The surface this nanobody covers is mostly helical, a patch of leucines and a tyrosine bordered by polar and acidic side chains. It belongs to a BolA family transcriptional regulator from a Gammaproteobacteria bacterium.

The target sequence is MDNNQIQELIRSYLDDVSDLSISGQDCNFSIKIVSKDFINMSTIDRHKVIMKLFTDLLQSGELHAISLDLKAPSEV

The starting nanobody is QVQLQESGGGLVQAGGSLRLSCAASGSKTVLKVMGWYRQAPGKQREFVAISLTGSTIYAGSVKGRFTISRDNAKNTVYLQMNSLEPEDTAVYYCNVVKKMSFYWGQGTQVTVSA

Structure prediction before any mutation:
């Protein structure tokens, strides 16, 4: 998988993405998301929701590892 | 709410081909992320293929043998499966991702005999 494919998945999954930063390569990515969809969500719930998008890709080996930084707009 | 209807499953000999179809209804807009997953008996569900707006993603085990395609006018996704192997035996599920939700069909059985 590449950076553009990860970006398209995230932007299709979330309703509001005000900032999206993806770094890394070779199936190891660090992903920073700023989204209104995270308002009133705990950090644990944000992680669960985003991990649902990637769980099967991690199991298949299309992704090896992801690191998430998930914030609402007011938290930046 | 998106509703998904799969078709095209069946019994086929190894080396054979099948084409799966999945029609999505209940969406007024073109669905951006549509895909196929599968679950064999006693195994966890696994990713098969995803159709994005301008690209595709395949599981390594099916790359070069399976082709995902779509018809946006019909909100329909297809999976052309060639060079089928007994290890491809599973229930194949159509999937749509929209608004932080996963929509699943009921599945279609694909059985590949040796």

Residues are numbered sequentially along each chain, without an antibody numbering scheme. All structures and binding changes here are computed, and none is measured.

The binder's CDR2 loop lies along the target's Gln5, Glu8 and Leu9, its CDR3 surrounds the target's Tyr13, and its framework meets the target's Asp56. Each step edits the binder and is compared with the reference, the best design so far.

Step 1 puts aspartate in place of Thr53, which packs against the target's Glu8 and hydrogen bonds to it through both side chain and backbone. The edit is predicted to destabilize the complex. Only the backbone bond survives, and a carboxylate beside a glutamate probably adds repulsion.

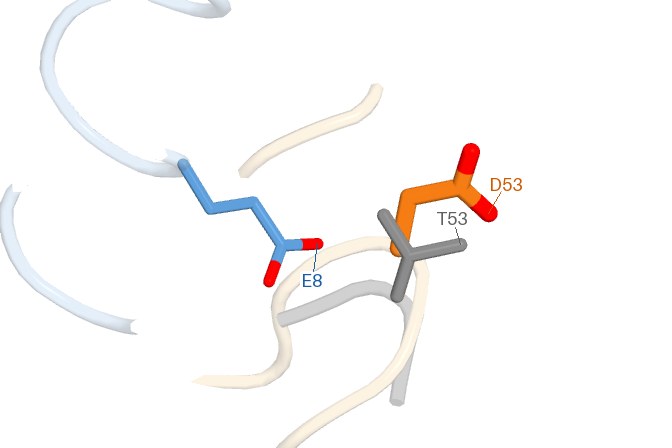
Aspartate in place of Thr53 near the target's Glu8, with the old side chain gray, the new one orange and target residues blue. Here and below, any dashes link polar atoms that lie close in one sampled model; the text follows the consensus of the predictions, so the two can differ.

Step 2 tries methionine in place of Leu52, which rests on the target's Gln5, Glu8 and Leu9, and isoleucine in place of Ser55, which hydrogen bonds to that Gln5. The modelled interaction gets weaker. Methionine loses Gln5, isoleucine packs but has no hydroxyl to bond with, and the binder's Thr53 gives up both bonds to Glu8. Added hydrophobic contact seems a poor trade for these polar links.

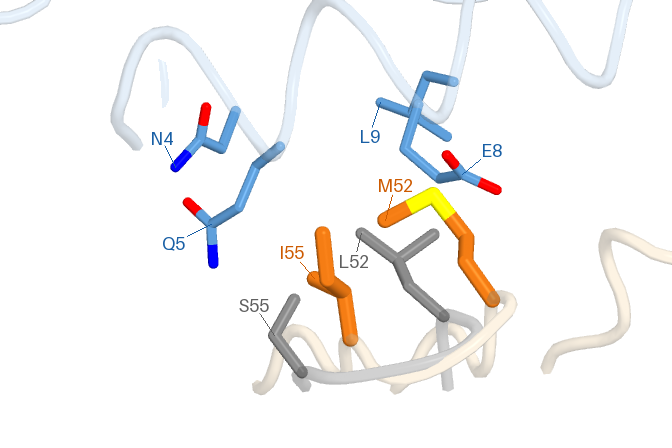
Methionine in place of Leu52 and isoleucine in place of Ser55, with the target's Gln5, Glu8 and Leu9.

In step 3, phenylalanine goes in place of Ile57, which touches the target's Met1 and Gln5, and alanine in place of Phe102, which lies against the target's Tyr13, Lys52 and Leu53. The pair is predicted to destabilize the complex. Phe57 keeps both partners, but Ala102 holds none, the pose shifts, and the binder's Arg45 loses its salt bridge to the target's Asp56. Removing the well-packed ring is the likelier cause.

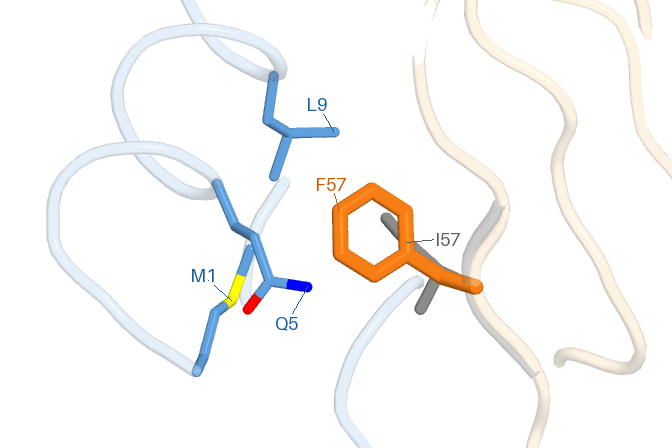
Phenylalanine in place of Ile57 by the target's Met1, Gln5 and Leu9, with the old binder laid onto the new pose.

Step 4 combines glutamine in place of Tyr58 and valine in place of Ala59, where both originals graze the target's Glu62, with tyrosine in place of the packed Phe102. A weaker modelled interaction results. Positions 58 and 59 stay peripheral, while Tyr102 hydrogen bonds to the target backbone at Lys52 and Leu53 but stops packing on Leu53. That nonpolar contact may be worth more than the new bonds.

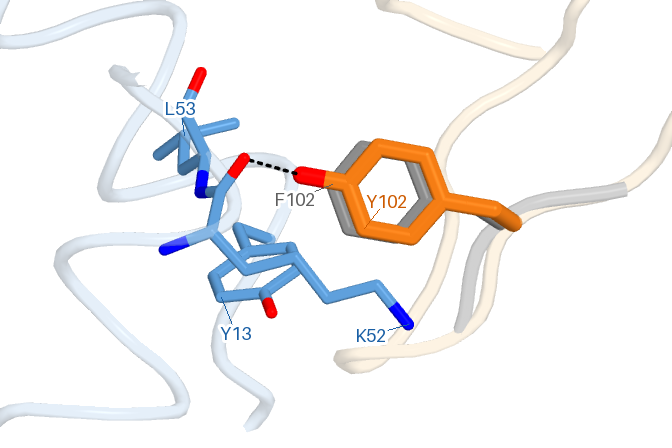
Tyrosine in place of Phe102, with the target's Tyr13, Lys52 and Leu53.

Step 5 has leucine in place of Gly54, asparagine in place of Ser55 and arginine in place of Ile57. The old residues respectively skim the target's Glu8, bond to its Gln5, and pack on its Met1 and Gln5. Together the edits are predicted to destabilize the complex. Leu54 and Asn55 bond to Glu8, and Arg57 forms a salt bridge with the target's Glu62. However, the binder's Tyr37, Arg45 and Phe47 all leave the target's Asp56, which plausibly outweighs these gains.

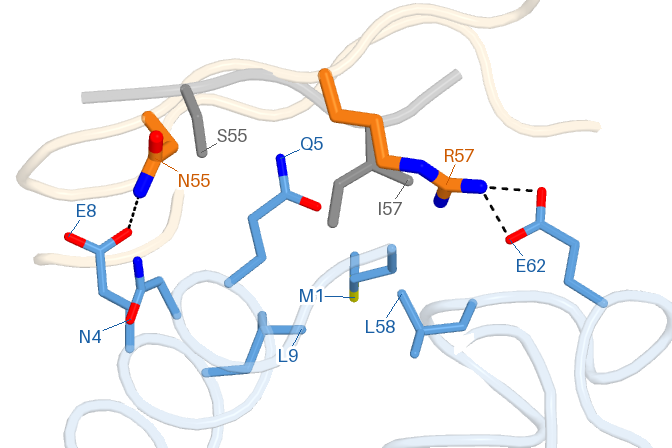
Arginine in place of Ile57 and asparagine in place of Ser55, near the target's Gln5, Glu8 and Glu62.

Step 6 brings arginine in place of the lightly engaged Gly54, proline in place of Val97 and leucine in place of Met100. Val97 leans on the target's Tyr13, while Met100 bonds to it backbone to backbone and packs on the target's Tyr13, Leu14, Asp37 and Val49. The modelled interaction gets stronger, and the new reference carries all three edits. Leucine keeps methionine's contacts and arginine hardly engages. Proline packs on the target's Leu53 and makes a backbone bond to its Ser12. Its ring may also stiffen CDR3, though no edit can be credited alone.

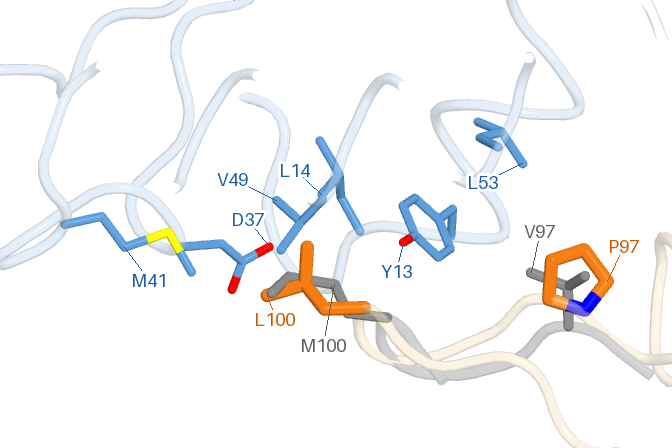
Leucine in place of Met100 and proline in place of Val97, near the target's Tyr13, Leu14, Val49 and Leu53.

Step 7 tests arginine in place of Lys98, which only brushes the target's Ser12 and Tyr13. Predicted stability is essentially unchanged, so the reference stays. Arginine keeps the same charge and the same marginal contact.

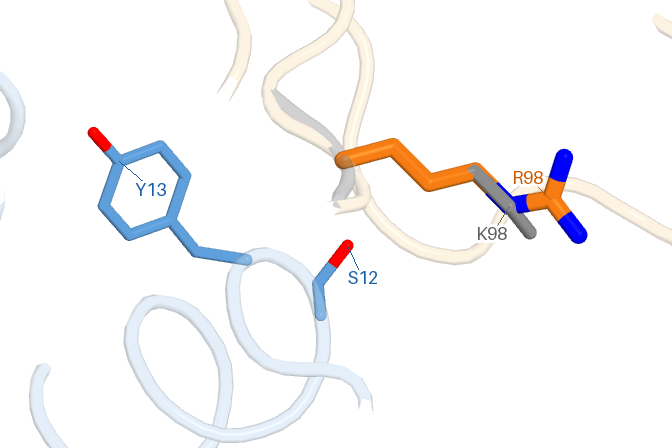
Arginine in place of Lys98, with the target's Ser12 and Tyr13.

Step 8 puts threonine in place of that peripheral Lys98, methionine in place of Leu100 and aspartate in place of Phe102, the latter two both packed on the target's Tyr13. This is predicted to destabilize the complex severely. Thr98 gains a backbone bond to Tyr13, but Met100 has no stable contact and Asp102 scarcely reaches the target's Lys52. Since methionine fits at 100 in the starting design, a charge on the ring's hydrophobic site is the main suspect.

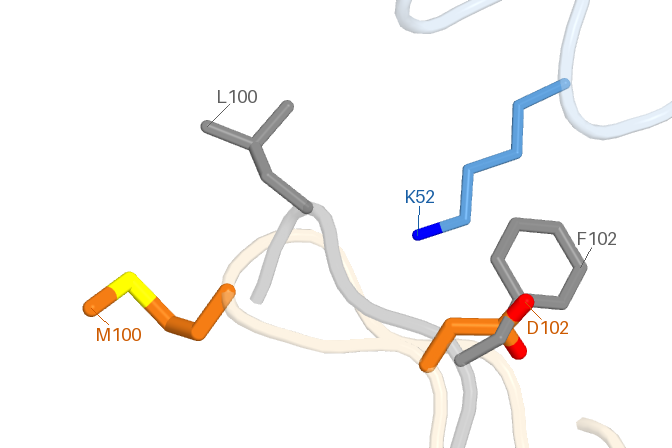
Methionine in place of Leu100 and aspartate in place of Phe102 near the target's Lys52, with the old binder laid onto the new pose.

Step 9 uses tyrosine in place of Leu52, threonine in place of Ile57 and serine in place of the peripheral Lys98. Leu52 covers the target's Gln5, Glu8 and Leu9, and Ile57 now touches its Met1, Gln5 and Glu62. The modelled interaction holds about level, and the edits are not kept. Tyrosine retains leucine's partners and serine stays marginal. Threonine loses Met1 but hydrogen bonds to Gln5, perhaps an even exchange.

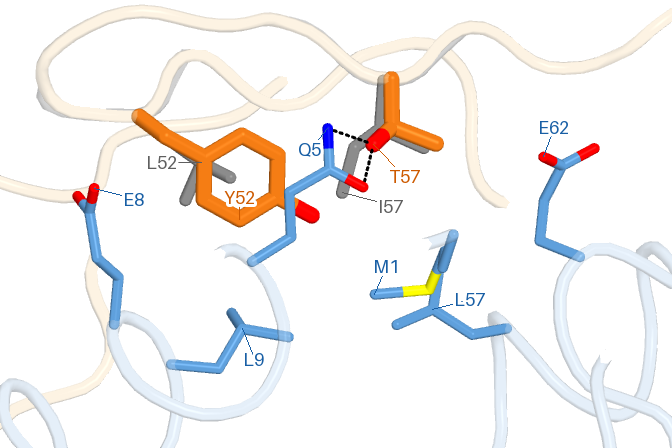
Tyrosine in place of Leu52 and threonine in place of Ile57, with the target's Met1, Gln5, Glu8 and Leu9.

Step 10 places glycine in place of Pro97, which packs on the target's Leu53 and bonds to its Ser12. The modelled interaction gets much weaker. Glycine makes neither contact, and several CDR2 residues slip off the target's Gln5. This lone edit shows that the position matters, probably for both packing and backbone restraint.

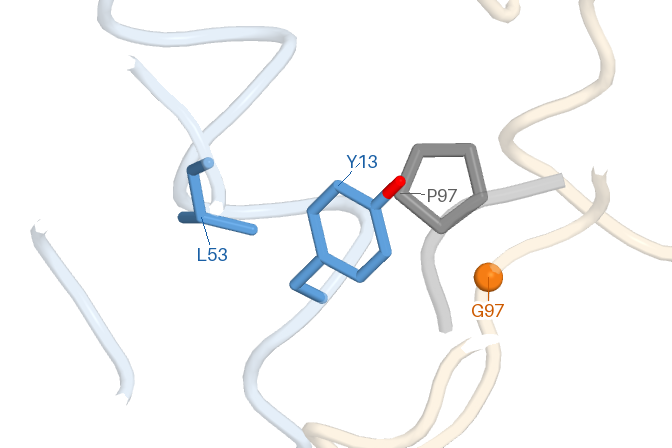
Glycine in place of Pro97, with the target's Tyr13 and Leu53.

Step 11 introduces histidine in place of Val33, a CDR1 residue resting on the target's Leu9 and Ser12. It is predicted to stabilize the complex and joins the reference. Histidine hydrogen bonds to Ser12, and the binder's Lys32 packs there too. CDR2 loses some contacts, but its Arg54 and Ser55 gain backbone bonds to the target's Glu8. A polar partner appears to suit the serine's hydroxyl better than valine does.

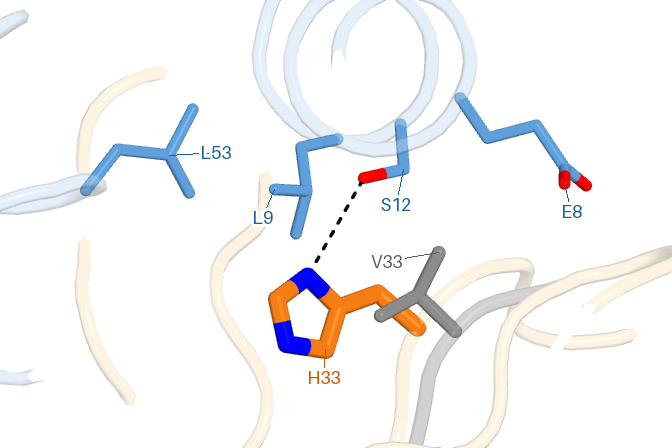
Histidine in place of Val33, with the target's Glu8, Leu9 and Ser12.

Step 12 sets glycine in place of Ser55, now doubly bonded to the target's Glu8, with phenylalanine in place of Leu100 and histidine in place of Phe102, both packed around its Tyr13. The set is predicted to destabilize the complex greatly. No reliable binding arrangement emerges, so new contacts cannot be read. A missing hydroxyl, crowding at 100 or a more polar ring at 102 could each contribute.

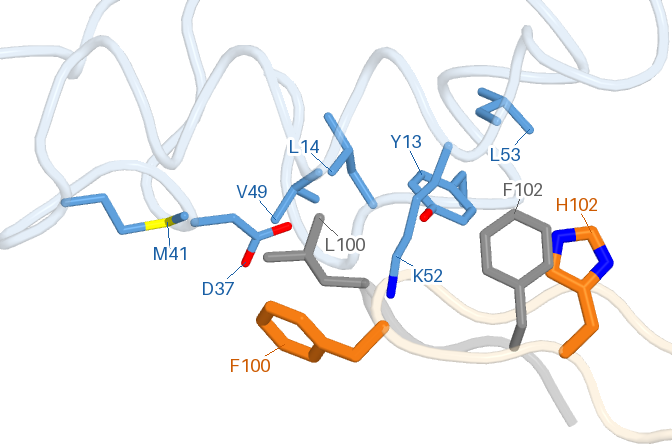
Phenylalanine in place of Leu100 and histidine in place of Phe102, with the target's Tyr13, Leu14, Val49 and Leu53.

Step 13 has isoleucine in place of Leu52, arginine in place of Thr56 and serine in place of Ala59. The originals respectively pack on the target's Glu8 and Leu9, bond through the backbone to its Gln5, and graze its Glu62. The modelled interaction weakens. Ile52 adds Gln5 and Ser59 stays peripheral, but Arg56 loses the backbone bond, and the binder's Thr53 and Arg54 lose theirs to Glu8. CDR2 has probably moved out of register.

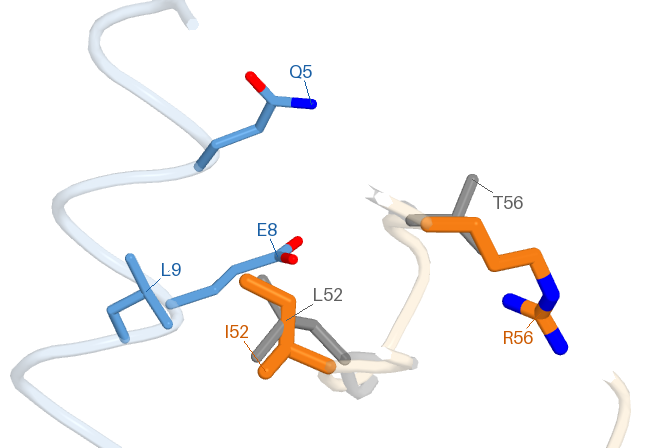
Isoleucine in place of Leu52 and arginine in place of Thr56, with the target's Gln5, Glu8 and Leu9.

Step 14 pairs aspartate in place of Ser55, a partner of the target's Glu8, with asparagine in place of Ile57, which covers the target's Met1, Gln5 and Leu9. A far weaker interaction is predicted, and the binder's placement becomes uncertain. As in step 1, an acid may clash with Glu8, and asparagine may be too polar for Met1 and Leu9.

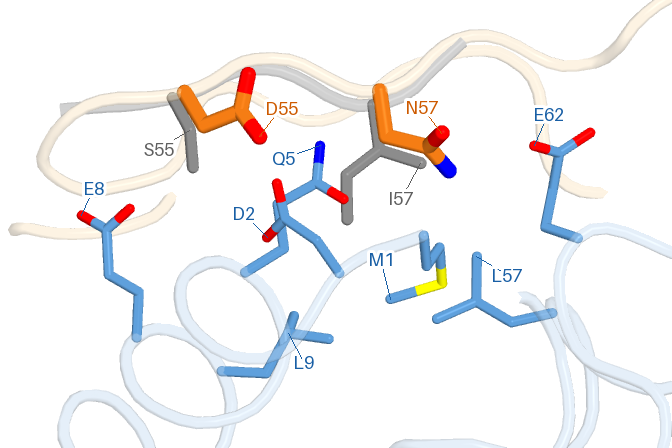
Asparagine in place of Ile57 and aspartate in place of Ser55 near the target's Met1, Gln5, Glu8 and Leu9, with the variant laid onto the earlier pose.

Step 15 tries isoleucine in place of Tyr58 and arginine in place of Ser101, which lightly touch the target's Glu62 and Tyr13, respectively. The pair is predicted to stabilize the complex, and both edits enter the reference. The new side chains remain just as peripheral, so contacts do not explain the gain.

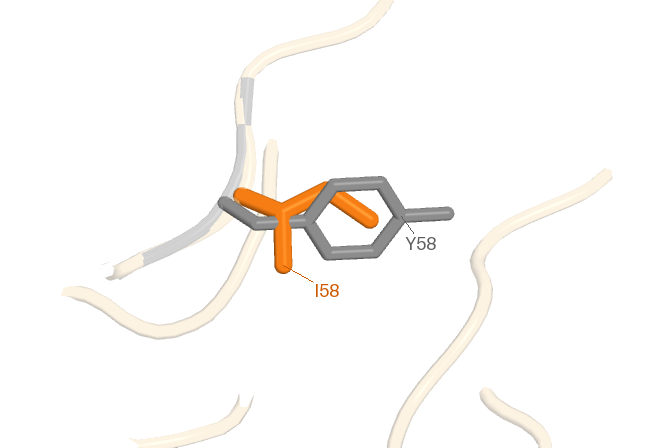
Isoleucine in place of Tyr58, with no target residue close enough to be drawn.

Step 16 puts alanine in place of Ser55, bonded to the target's Glu8, and valine in place of Ile57, packed on its Met1, Gln5 and Leu9. The modelled interaction gets weaker. Alanine loses both bonds and valine no longer reaches Leu9, suggesting that the hydroxyl, the extra carbon or both are useful.

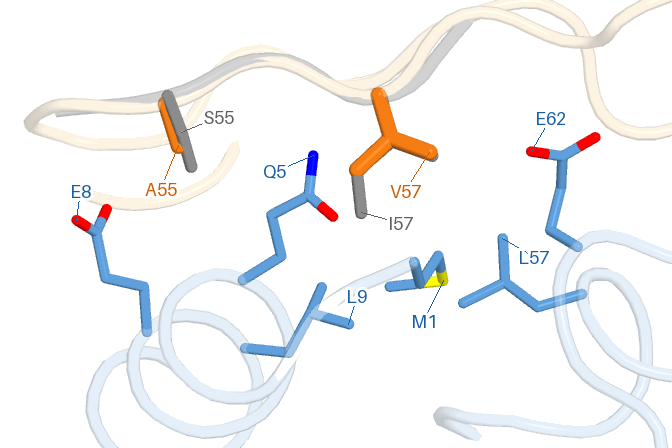
Valine in place of Ile57 and alanine in place of Ser55, with the target's Met1, Gln5, Glu8 and Leu9.

Step 17 combines leucine in place of Pro97, which rests on the target's Tyr13 and Leu53, with tryptophan in place of Leu100, which packs on its Tyr13, Leu14 and Val49. The edits are predicted to destabilize the complex sharply. Tryptophan reaches further, to the target's Asp37 and Met41, but the backbone bonds from binder positions 99 and 100 to Tyr13 vanish, and Leu97 misses Leu53. The bulkier side chains probably push the loop out of position.

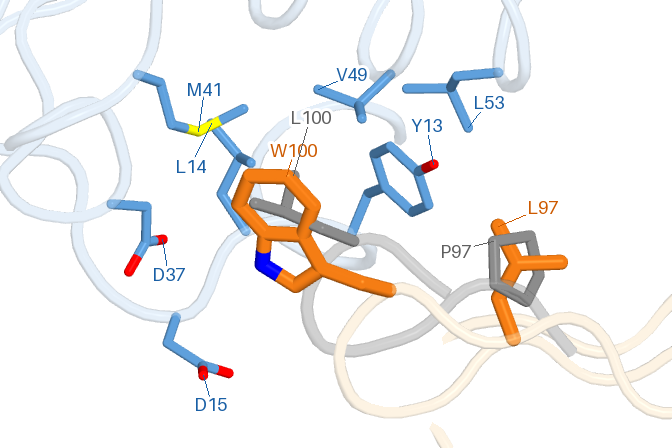
Tryptophan in place of Leu100 and leucine in place of Pro97, near the target's Tyr13, Asp37, Met41 and Leu53.

The best design overall comes from step 15, with a confidently modelled interface and a much stronger predicted interaction than at the start. It carries His33, Arg54, Ile58, Pro97, Leu100 and Arg101.

Its sequence is QVQLQESGGGLVQAGGSLRLSCAASGSKTVLKHMGWYRQAPGKQREFVAISLTRSTIIAGSVKGRFTISRDNAKNTVYLQMNSLEPEDTAVYYCNVPKKLRFYWGQGTQVTVSA

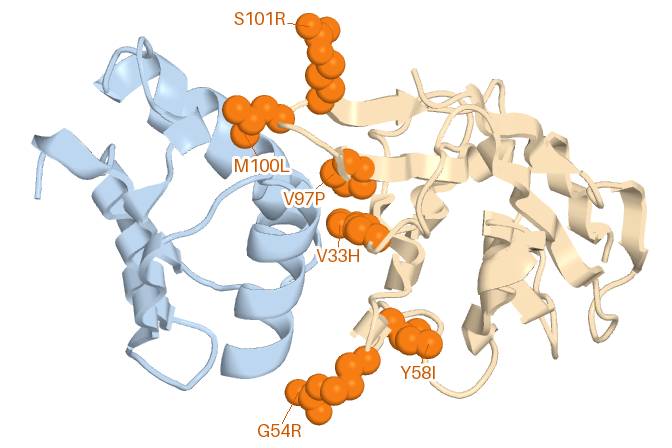
The whole final complex, with the target pale blue, the binder pale orange and side chains that differ from the start as orange spheres.

Against this target, the predictions favor a snug hydrophobic CDR3 around the target's Tyr13 and Leu53: proline at 97, a leucine-sized side chain at 100 and phenylalanine at 102, with backbone bonds to Tyr13 intact. They also favor histidine at 33 for the target's Ser12, threonine at 53 and serine at 55 for its Glu8, and isoleucine at 57 over its Met1 and Leu9, though threonine is tolerated there alongside other edits. The framework's Tyr37, Arg45 and Phe47 are best kept against the target's Asp56, while position 98 has some latitude.

The predictions disfavor acids facing the target's Glu8 and glycine at 97. On the less certain evidence of combined edits, they also argue against large aromatics at 100, small or polar residues at 102, and new contacts that cost the loops their backbone hydrogen bonds.